Mutating an antibody Fv against a Bacillota helix-turn-helix protein

The target is a DNA-binding helix-turn-helix protein from Bacillota.

Target sequence: MYFYQRIRDLREDNDLSQQKVADYPEVTRQQYQLYECGKREMPMHLFIKLADFYKVSLDYLAGRRLHRKDSHS

Starting Fv: VH: QVQLQESGPGLVKPSETLSVTCTVSGGSGSIGYRYWGWIRQPPGKGLEWIGSIYGGESTNYNPSLKSRVTISVDTSKNQFSLKLSSVTAADTAVYYCARIAFLISRDSPGGITLYLKHWGQGTLVTVSS VL: DIQMTQSPSTLSASVGDSVTITCRASQSISSYLAWYQQKPGKAPKLLIYKASNLRSGVPSRFSGSGSGTEFTLTISSLQPDDFATYYCQQVLSYPWTFGQGTKLEIK

Predicted structure:
């Protein structure tokens, strides 16, 4: 639940379309939508690609709390 | 589109506790897995960061206020709250709640870059006898 | 704590001018700086993050630059709508701190 919310928040907060995000891991927009809404479980390799795209830690992308130092390291 | 609305008492007597609540609406999902902040501004003066919370847990308070500040979350009501104890006239200010969000940075590899993205309209709290 | 100092405190300019507001940090903050615009009676609005990145919907006449300890906000071709107070903020370390503000008056 929380990691799907975090992924949607990242995209929307940065004014990106689903198509623009889907292009990076080379999936269809339709397939990306299923991952983002949680109707299909995201494979780990896609999760890692999204973390790379947003330049965030896997911990943040997974919905885990940022420690003070992690926000700027 | 997230919207933030502060509600507060308007007037608080010295030595009492100031309490402001931020109601979050218009967004999707729970507020419990996002970062929320409080900022204040004395009339005619600048901005002062009060602190922030992630989930049901306080993450950071401004050291100048730390002994007097509590920030809490009520996920069932989509609200988070600020309490400031032992107030004086110096605590008279407009109190703003805000959503803290990650914005993409091409220059910051591997780190999380957090900013005060959305602000509520603010609520004035006056500390007076 | 990292102290943020803005200059000037007040700036008067005419429509069509270009203006520059300066923000200095007491120690290096790399590029972890935001700029806000605040109009009377309203909440601040985020204009620029990470020193130079414009928020979506912010007019391109606004630009930010700098790194380390010295940062600038430039408004080219000043419009009447740009009358406001501007704040910088460091987001490198807690507590987050703001500059004291620069009031931009249109004349």
């Amino acid at each position: 639940m929380y990691f799907y919310q975090r992924i949607r928040d990242l995209r929307e907060d940065n004014d990106l379309s689903q198509q623009k995000v889907a292009d990076y891991p080379e999936v269809t927009r339709q397939q990306y939508q299923l991952y983002e809404c949680g109707k299909r479980e995201m494979p780990m390799h896609l999760f890692i690609k999204l973390a790379d795209f947003y330049k965030v830690s896997l911990d943040y992308l997974a919905g885990r709390r940022l420690h003070r130092k992690d926000s700027h390291s | 589109q997230v919207q933030l609305q502060e509600s507060g008492p308007g007037l608080v007597k010295p030595s009492e506790t100031l309490s402001v609540t931020c109601t979050v609406s218009g967004g999707s999902g729970s507020i419990g897995y996002r970062y929320w902040g409080w900022i204040r501004q004395p009339p005619g003066k600048g901005l002062e960061w009060i602190g922030s919370i992630y989930g049901g847990e306080s993450t950071n308070y401004n050291p100048s206020l730390k002994s007097r500040v509590t920030i809490s979350v009520d996920t069932s009501k989509n609200q988070f709250s600020l309490k400031l104890s032992s107030v004086t006239a110096a605590d008279t200010a407009v109190y703003y709640c805000a959503r803290i969000a990650f914005l993409i940075s091409r220059d910051s590899p591997g780190g999380i870059t957090l900013y005060l993205k959305h602000w509520g309209q603010g609520t004035l709290v006056t500390v007076s006898s | 704590d990292i102290q943020m100092t803005q200059s000037p405190s007040t700036l008067s300019a005419s429509v069509g001018d270009s203006v520059t507001i300066t923000c200095r940090a007491s120690q290096s903050i790399s590029s972890y700086l935001a700029w806000y615009q605040q109009k009377p009676g309203k909440a601040p609005k985020l204009l620029i993050y990470k020193a130079s990145n414009l928020r979506s919907g912010v007019p391109s006449r606004f630009s930010g630059s700098g790194s380390g300890t010295e940062f600038t906000l430039t408004i080219s071709s000043l419009q009447p709508d740009d009358f406001a107070t501007y704040y910088c903020q460091q987001v490198l370390s807690y507590p987050w701190t703001f500059g004291q503000g620069t009031k931009l008056e249109i004349k």

All the structures and binding effects here are computed predictions, and none has been measured.

Trial 1. If the binder undergoes H:leucine 114 to tyrosine, its complex is predicted to form less readily. (H: and L: mark the binder's heavy and light chains, target residues have no prefix, and each chain is numbered sequentially.) In CDR-H3, H:Leu114 rests against Leu66, whereas the tyrosine lies against Asp70 in a shifted pose. Hydrogen bonds to Asn14 and the Leu66 backbone also go, suggesting that the ring fits poorly where two leucines meet. The starting design remains the incumbent.

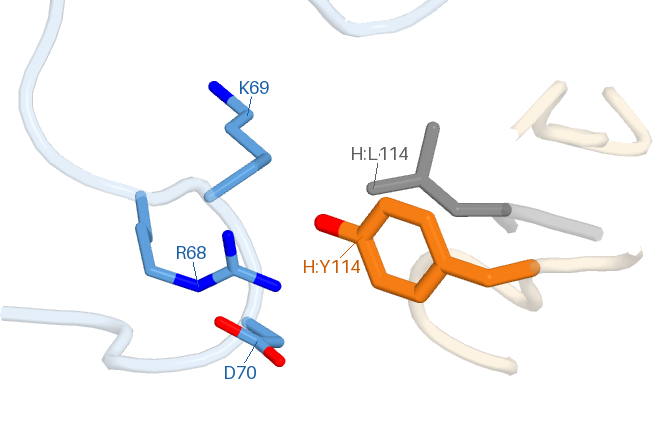
H:leucine 114 to tyrosine near Arg68, Lys69 and Asp70, with the old binder laid onto the new pose, the old side chain gray, the new one orange and target residues blue. Each close-up shows one of several predicted models, with close polar atoms joined by dashes; the text follows the consensus of the predictions, so the two can differ.

Trial 2. The variant with H:serine 28 to proline, H:glycine 29 to asparagine, H:phenylalanine 102 to leucine and L:tyrosine 32 to phenylalanine performs worse than the incumbent in the prediction. H:Leu102 keeps the phenylalanine's contacts with Leu10 and Tyr60 but loses Val56, while L:Phe32 still meets His72. H:28 and H:29 have little target contact in either form, yet nearby H:Ser30 loses its backbone hydrogen bond to Gln5. CDR-H1 may be distorted, though no single mutation can be blamed.

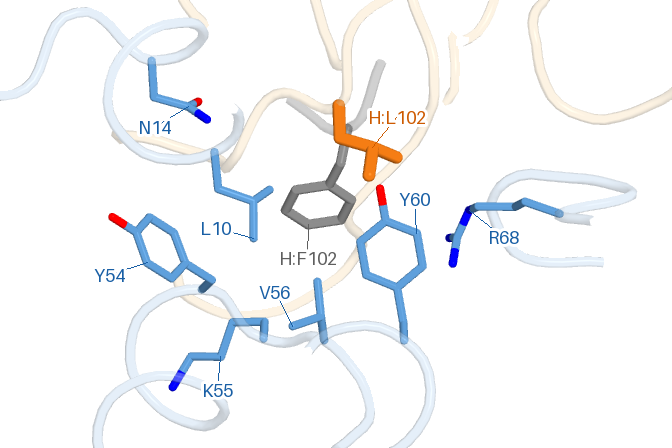
H:phenylalanine 102 to leucine, with target residues including Leu10, Asn14, Val56 and Tyr60.

Trial 3. Were the binder to take on H:serine 28 to tyrosine, H:leucine 103 to asparagine, H:glycine 110 to glutamine and H:glycine 111 to glutamate, the predicted result would be a large loss of binding. The variant cannot be placed reliably on the target. The original residues at most graze it, so their contacts do not explain the loss. Possibly CDR-H3 needs the backbone freedom of its glycines.

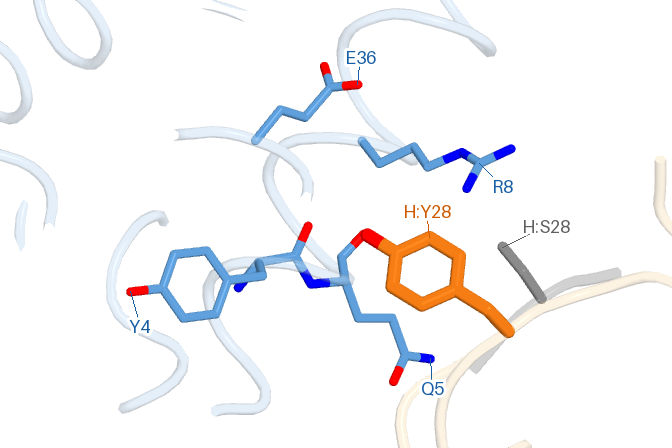
H:serine 28 to tyrosine beside Tyr4, Gln5, Arg8 and Glu36.

Trial 4. With H:serine 28 to aspartate, H:glycine 110 to aspartate, H:glycine 111 to tryptophan and H:isoleucine 112 to tyrosine, affinity is expected to decrease sharply. The incumbent's H:Ile112 sits on a hydrophobic patch of Val56, Tyr60 and Leu66, but the variant has no dependable pose to compare. Both glycines are again replaced, which fits the idea of a strained loop without isolating it.

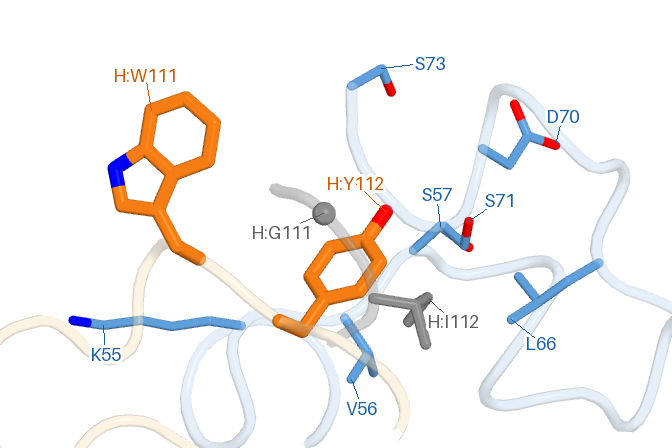
H:isoleucine 112 to tyrosine and H:glycine 111 to tryptophan, laid onto the earlier design's pose near Lys55, Val56 and Leu66.

Trial 5. If the binder undergoes H:serine 30 to threonine, H:asparagine 60 to aspartate, H:isoleucine 112 to proline and L:leucine 92 to lysine, its complex is predicted to form more readily. Where H:Asn60 only brushes Arg68, the negatively charged aspartate makes a salt bridge. H:Thr30 hydrogen bonds to Gln5, replacing the serine's backbone bond, and H:Pro112 meets Lys55 instead of the hydrophobic patch. L:Lys92 trades the leucine's His72 contacts for a backbone hydrogen bond to Ser71. The salt bridge is a plausible contributor, but the credit belongs to the set, and all four mutations carry forward in the new incumbent.

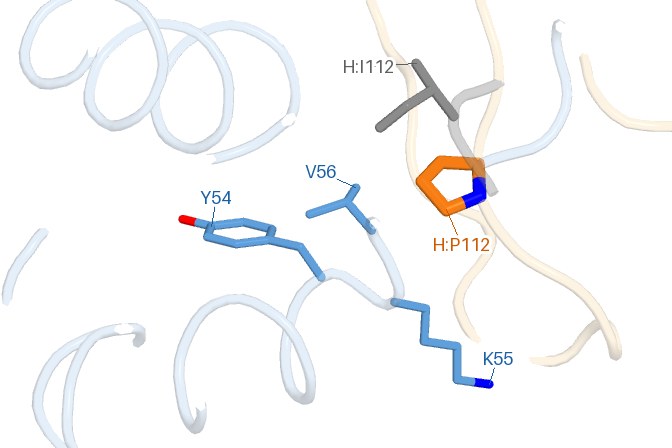
H:isoleucine 112 to proline beside Tyr54, Lys55 and Val56, with the old binder laid onto the new pose.

Trial 6. The L:valine 91 to histidine variant is computed to perform worse than the incumbent. The valine's backbone hydrogen bonds to Ser71, while the histidine makes no lasting target contact. H:Tyr35 and H:Tyr54 also come away from Arg65. The larger side chain may disturb the interface indirectly, outweighing new hydrogen bonds to Gln5, Asp13 and Asp15.

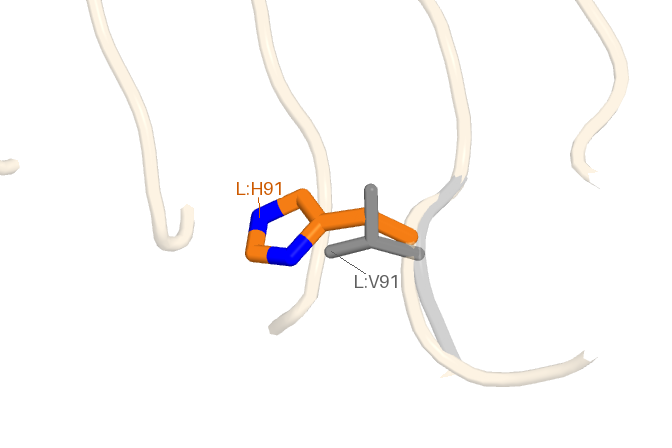
L:valine 91 to histidine, with the old binder laid onto the new pose and no target residue close enough to draw.

Trial 7. Were the binder to take on H:tyrosine 33 to aspartate, H:leucine 103 to serine, H:isoleucine 104 to phenylalanine and L:tyrosine 32 to threonine, modelled binding would fall steeply. In the incumbent, H:Tyr33 lies against Tyr2, H:Leu103 against Asp13, H:Ile104 against Asn14 and Tyr54, and L:Tyr32 against His72. No trustworthy pose emerges for the variant. Making three of these side chains small and polar may remove too much packing at once.

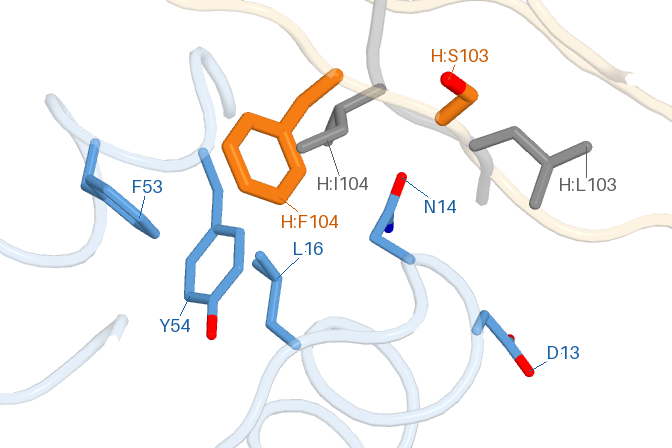
H:isoleucine 104 to phenylalanine and H:leucine 103 to serine near Asp13, Asn14, Leu16, Phe53 and Tyr54.

Trial 8. With H:arginine 34 to isoleucine, affinity is expected to decrease. The arginine leans on Gln5 and forms a salt bridge with Asp9, whereas isoleucine hardly reaches either. The mutation does remove a positive charge from beside Arg8, but the arginine's contacts appear to be worth more than that repulsion costs.

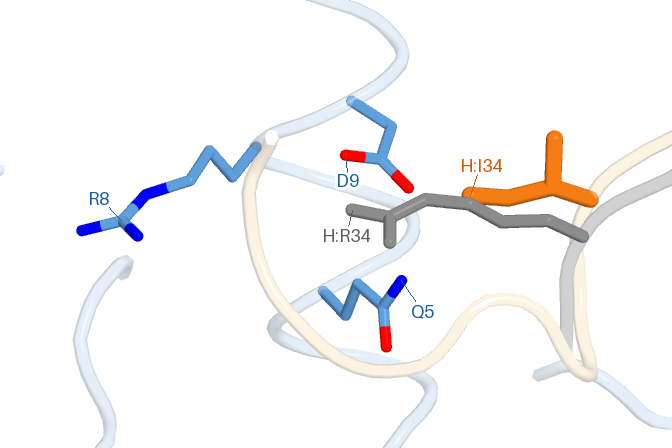
H:arginine 34 to isoleucine beside Gln5, Arg8 and Asp9.

Trial 9. If the binder undergoes H:serine 28 to alanine, H:phenylalanine 102 to threonine, H:isoleucine 104 to tyrosine and L:tyrosine 94 to arginine, its complex is predicted to form less readily. H:Thr102 keeps Leu10 and hydrogen bonds to Tyr60, but gives up the ring's other packing. H:Tyr104 adds contacts with Leu16 and Phe53, while H:28 and L:94 stay peripheral. The pose shifts, and H:Tyr33 loses its backbone bond to Arg6. Polarity at H:102 or bulk at H:104 could be responsible, but this trial cannot separate the mutations.

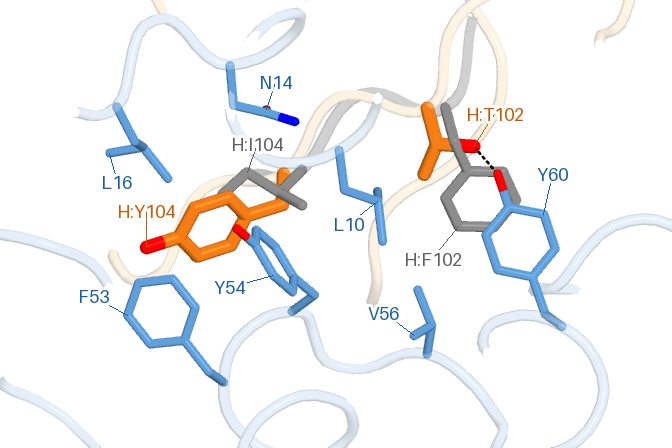
H:phenylalanine 102 to threonine and H:isoleucine 104 to tyrosine, with target residues including Leu10, Leu16, Phe53 and Tyr60.

Trial 10. The H:lysine 117 to histidine variant is predicted to perform on par with the incumbent. Histidine merely rests against Asp13, where lysine offers a salt bridge and a hydrogen bond to its backbone. H:Arg99 also loses its bridge to Asp9. Meanwhile H:Arg34 gains one to Asp13 and H:Ser28 bonds to Glu12, which may compensate. The lysine stays.

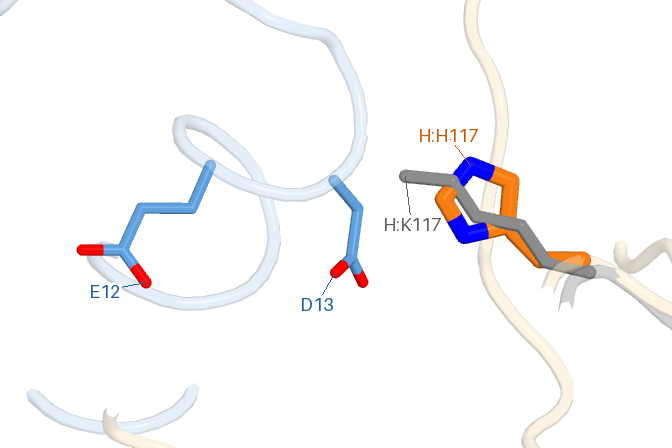
H:lysine 117 to histidine beside Glu12 and Asp13.

Trial 11. Were the binder to take on H:isoleucine 104 to leucine, the computed result would be a loss of binding. The backbone bond to Asn14 and the Tyr54 contact survive, but side-chain packing moves from Asn14 to Lys55. Farther off, the binder's H:Tyr54 loses its hold on Gly63 and Arg65. Since the two side chains are isomers, the position of the branch probably matters here.

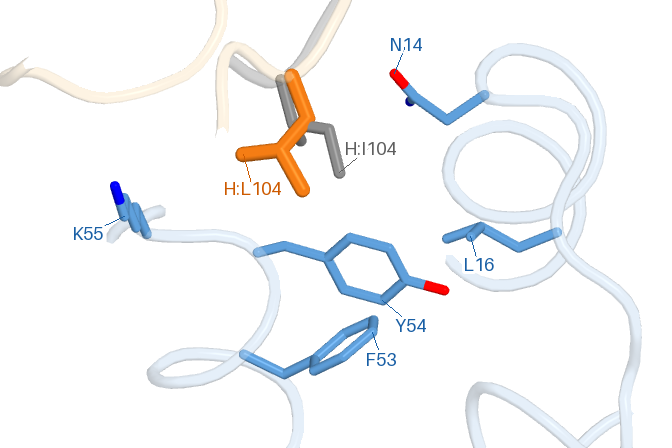
H:isoleucine 104 to leucine among Asn14, Leu16, Phe53, Tyr54 and Lys55.

Trial 12. With H:phenylalanine 102 to valine, affinity is expected to increase. Valine retains Leu10, Tyr60 and the backbone bond to Asn14, while shedding Val56, Leu66 and Ser73. Contacts with Ser71 and His72 disappear elsewhere too, so the contacts alone do not explain the gain. Perhaps a compact, nonpolar side chain seats the loop with less strain. H:Val102 joins the incumbent.

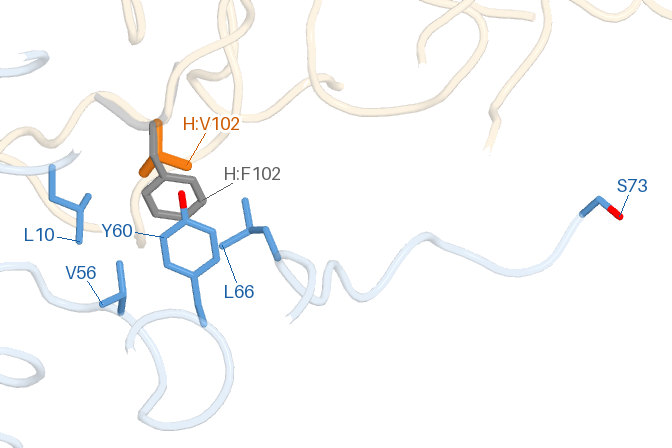
H:phenylalanine 102 to valine with Leu10, Val56, Tyr60, Leu66 and Ser73.

Trial 13. If the binder undergoes H:arginine 99 to histidine, its complex is predicted to form less readily. Arginine makes salt bridges with both Asp9 and Asp13. The shorter, mostly neutral histidine only skims Asp13, and the pose shifts. This acidic pair seems to call for both reach and positive charge.

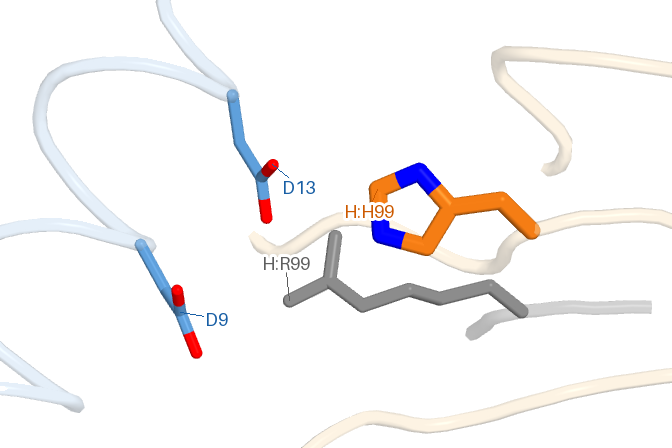
H:arginine 99 to histidine beside Asp9 and Asp13.

Trial 14. The L:serine 56 to histidine variant performs about as well as the incumbent in the prediction. Either residue lies against Asp15, and no other contacts change, suggesting some tolerance for size at this CDR-L2 position. The serine is retained.

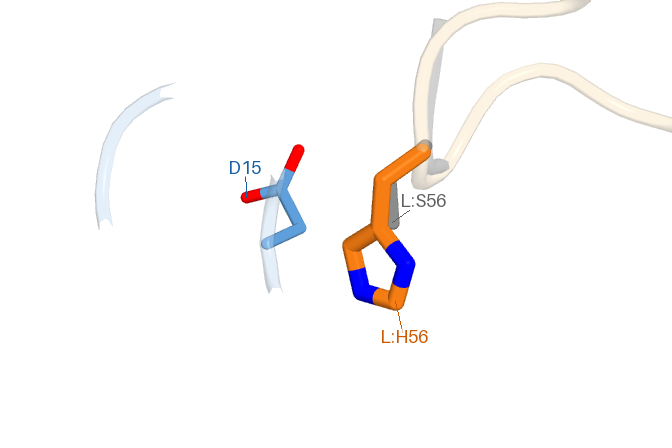
L:serine 56 to histidine beside Asp15.

Trial 15. Were the binder to take on L:lysine 92 to alanine, there would be essentially no change in predicted binding. In the incumbent, L:Lys92 now hydrogen bonds to Arg68 through its backbone, and alanine does the same. The lysine side chain therefore seems to add little, though it stays in the design.

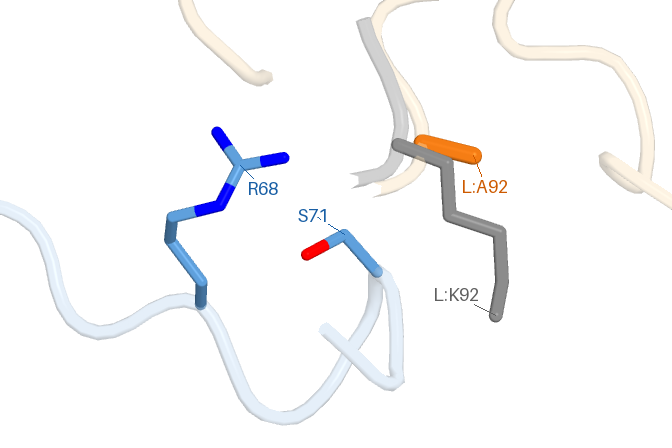
L:lysine 92 to alanine near Arg68 and Ser71.

The best design overall comes from trial 12 and carries H:Thr30, H:Asp60, H:Val102, H:Pro112 and L:Lys92. It is predicted to bind far better than the start, with moderate confidence in the modelled interface.

Final Fv: VH: QVQLQESGPGLVKPSETLSVTCTVSGGSGTIGYRYWGWIRQPPGKGLEWIGSIYGGESTDYNPSLKSRVTISVDTSKNQFSLKLSSVTAADTAVYYCARIAVLISRDSPGGPTLYLKHWGQGTLVTVSS VL: DIQMTQSPSTLSASVGDSVTITCRASQSISSYLAWYQQKPGKAPKLLIYKASNLRSGVPSRFSGSGSGTEFTLTISSLQPDDFATYYCQQVKSYPWTFGQGTKLEIK

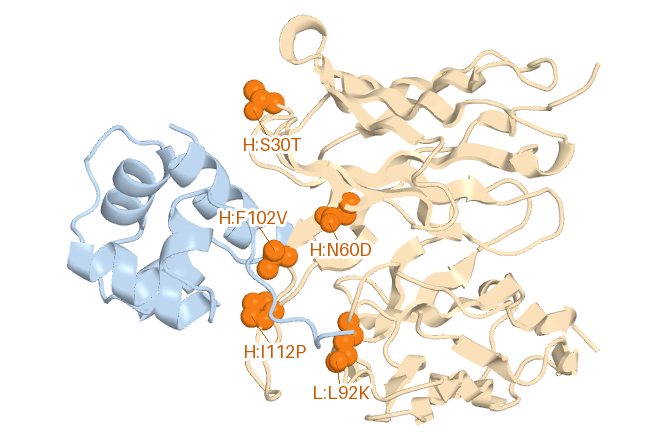
The whole final complex, with the target pale blue, the binder pale orange and side chains that differ from the start as orange spheres.

Against this target, the predictions favor long, positively charged side chains facing Asp9 and Asp13, above all H:Arg34 and H:Arg99, while H:117 tolerates histidine. They also favor compact, beta-branched hydrophobic residues in CDR-H3, with H:Val102 against Leu10 and Tyr60, H:Ile104 against Asn14 and Tyr54, and both backbones bonded to Asn14. The target's loop from Gly63 to Leu66 is held by H:Tyr35, H:Tyr54 and H:Leu114. An acidic H:60 appears to suit the arginines in this region, pairing with Arg65 in the final model, although it is never tested alone. On the light chain, L:56 and L:92 each tolerate an alternative.

The predictions argue against removing either key arginine, using leucine at H:104, or introducing tyrosine at H:114 or histidine at L:91. Replacing H:Gly110 and H:Gly111, or stripping several packing residues at once, also looks risky, though that evidence comes only from combined mutations.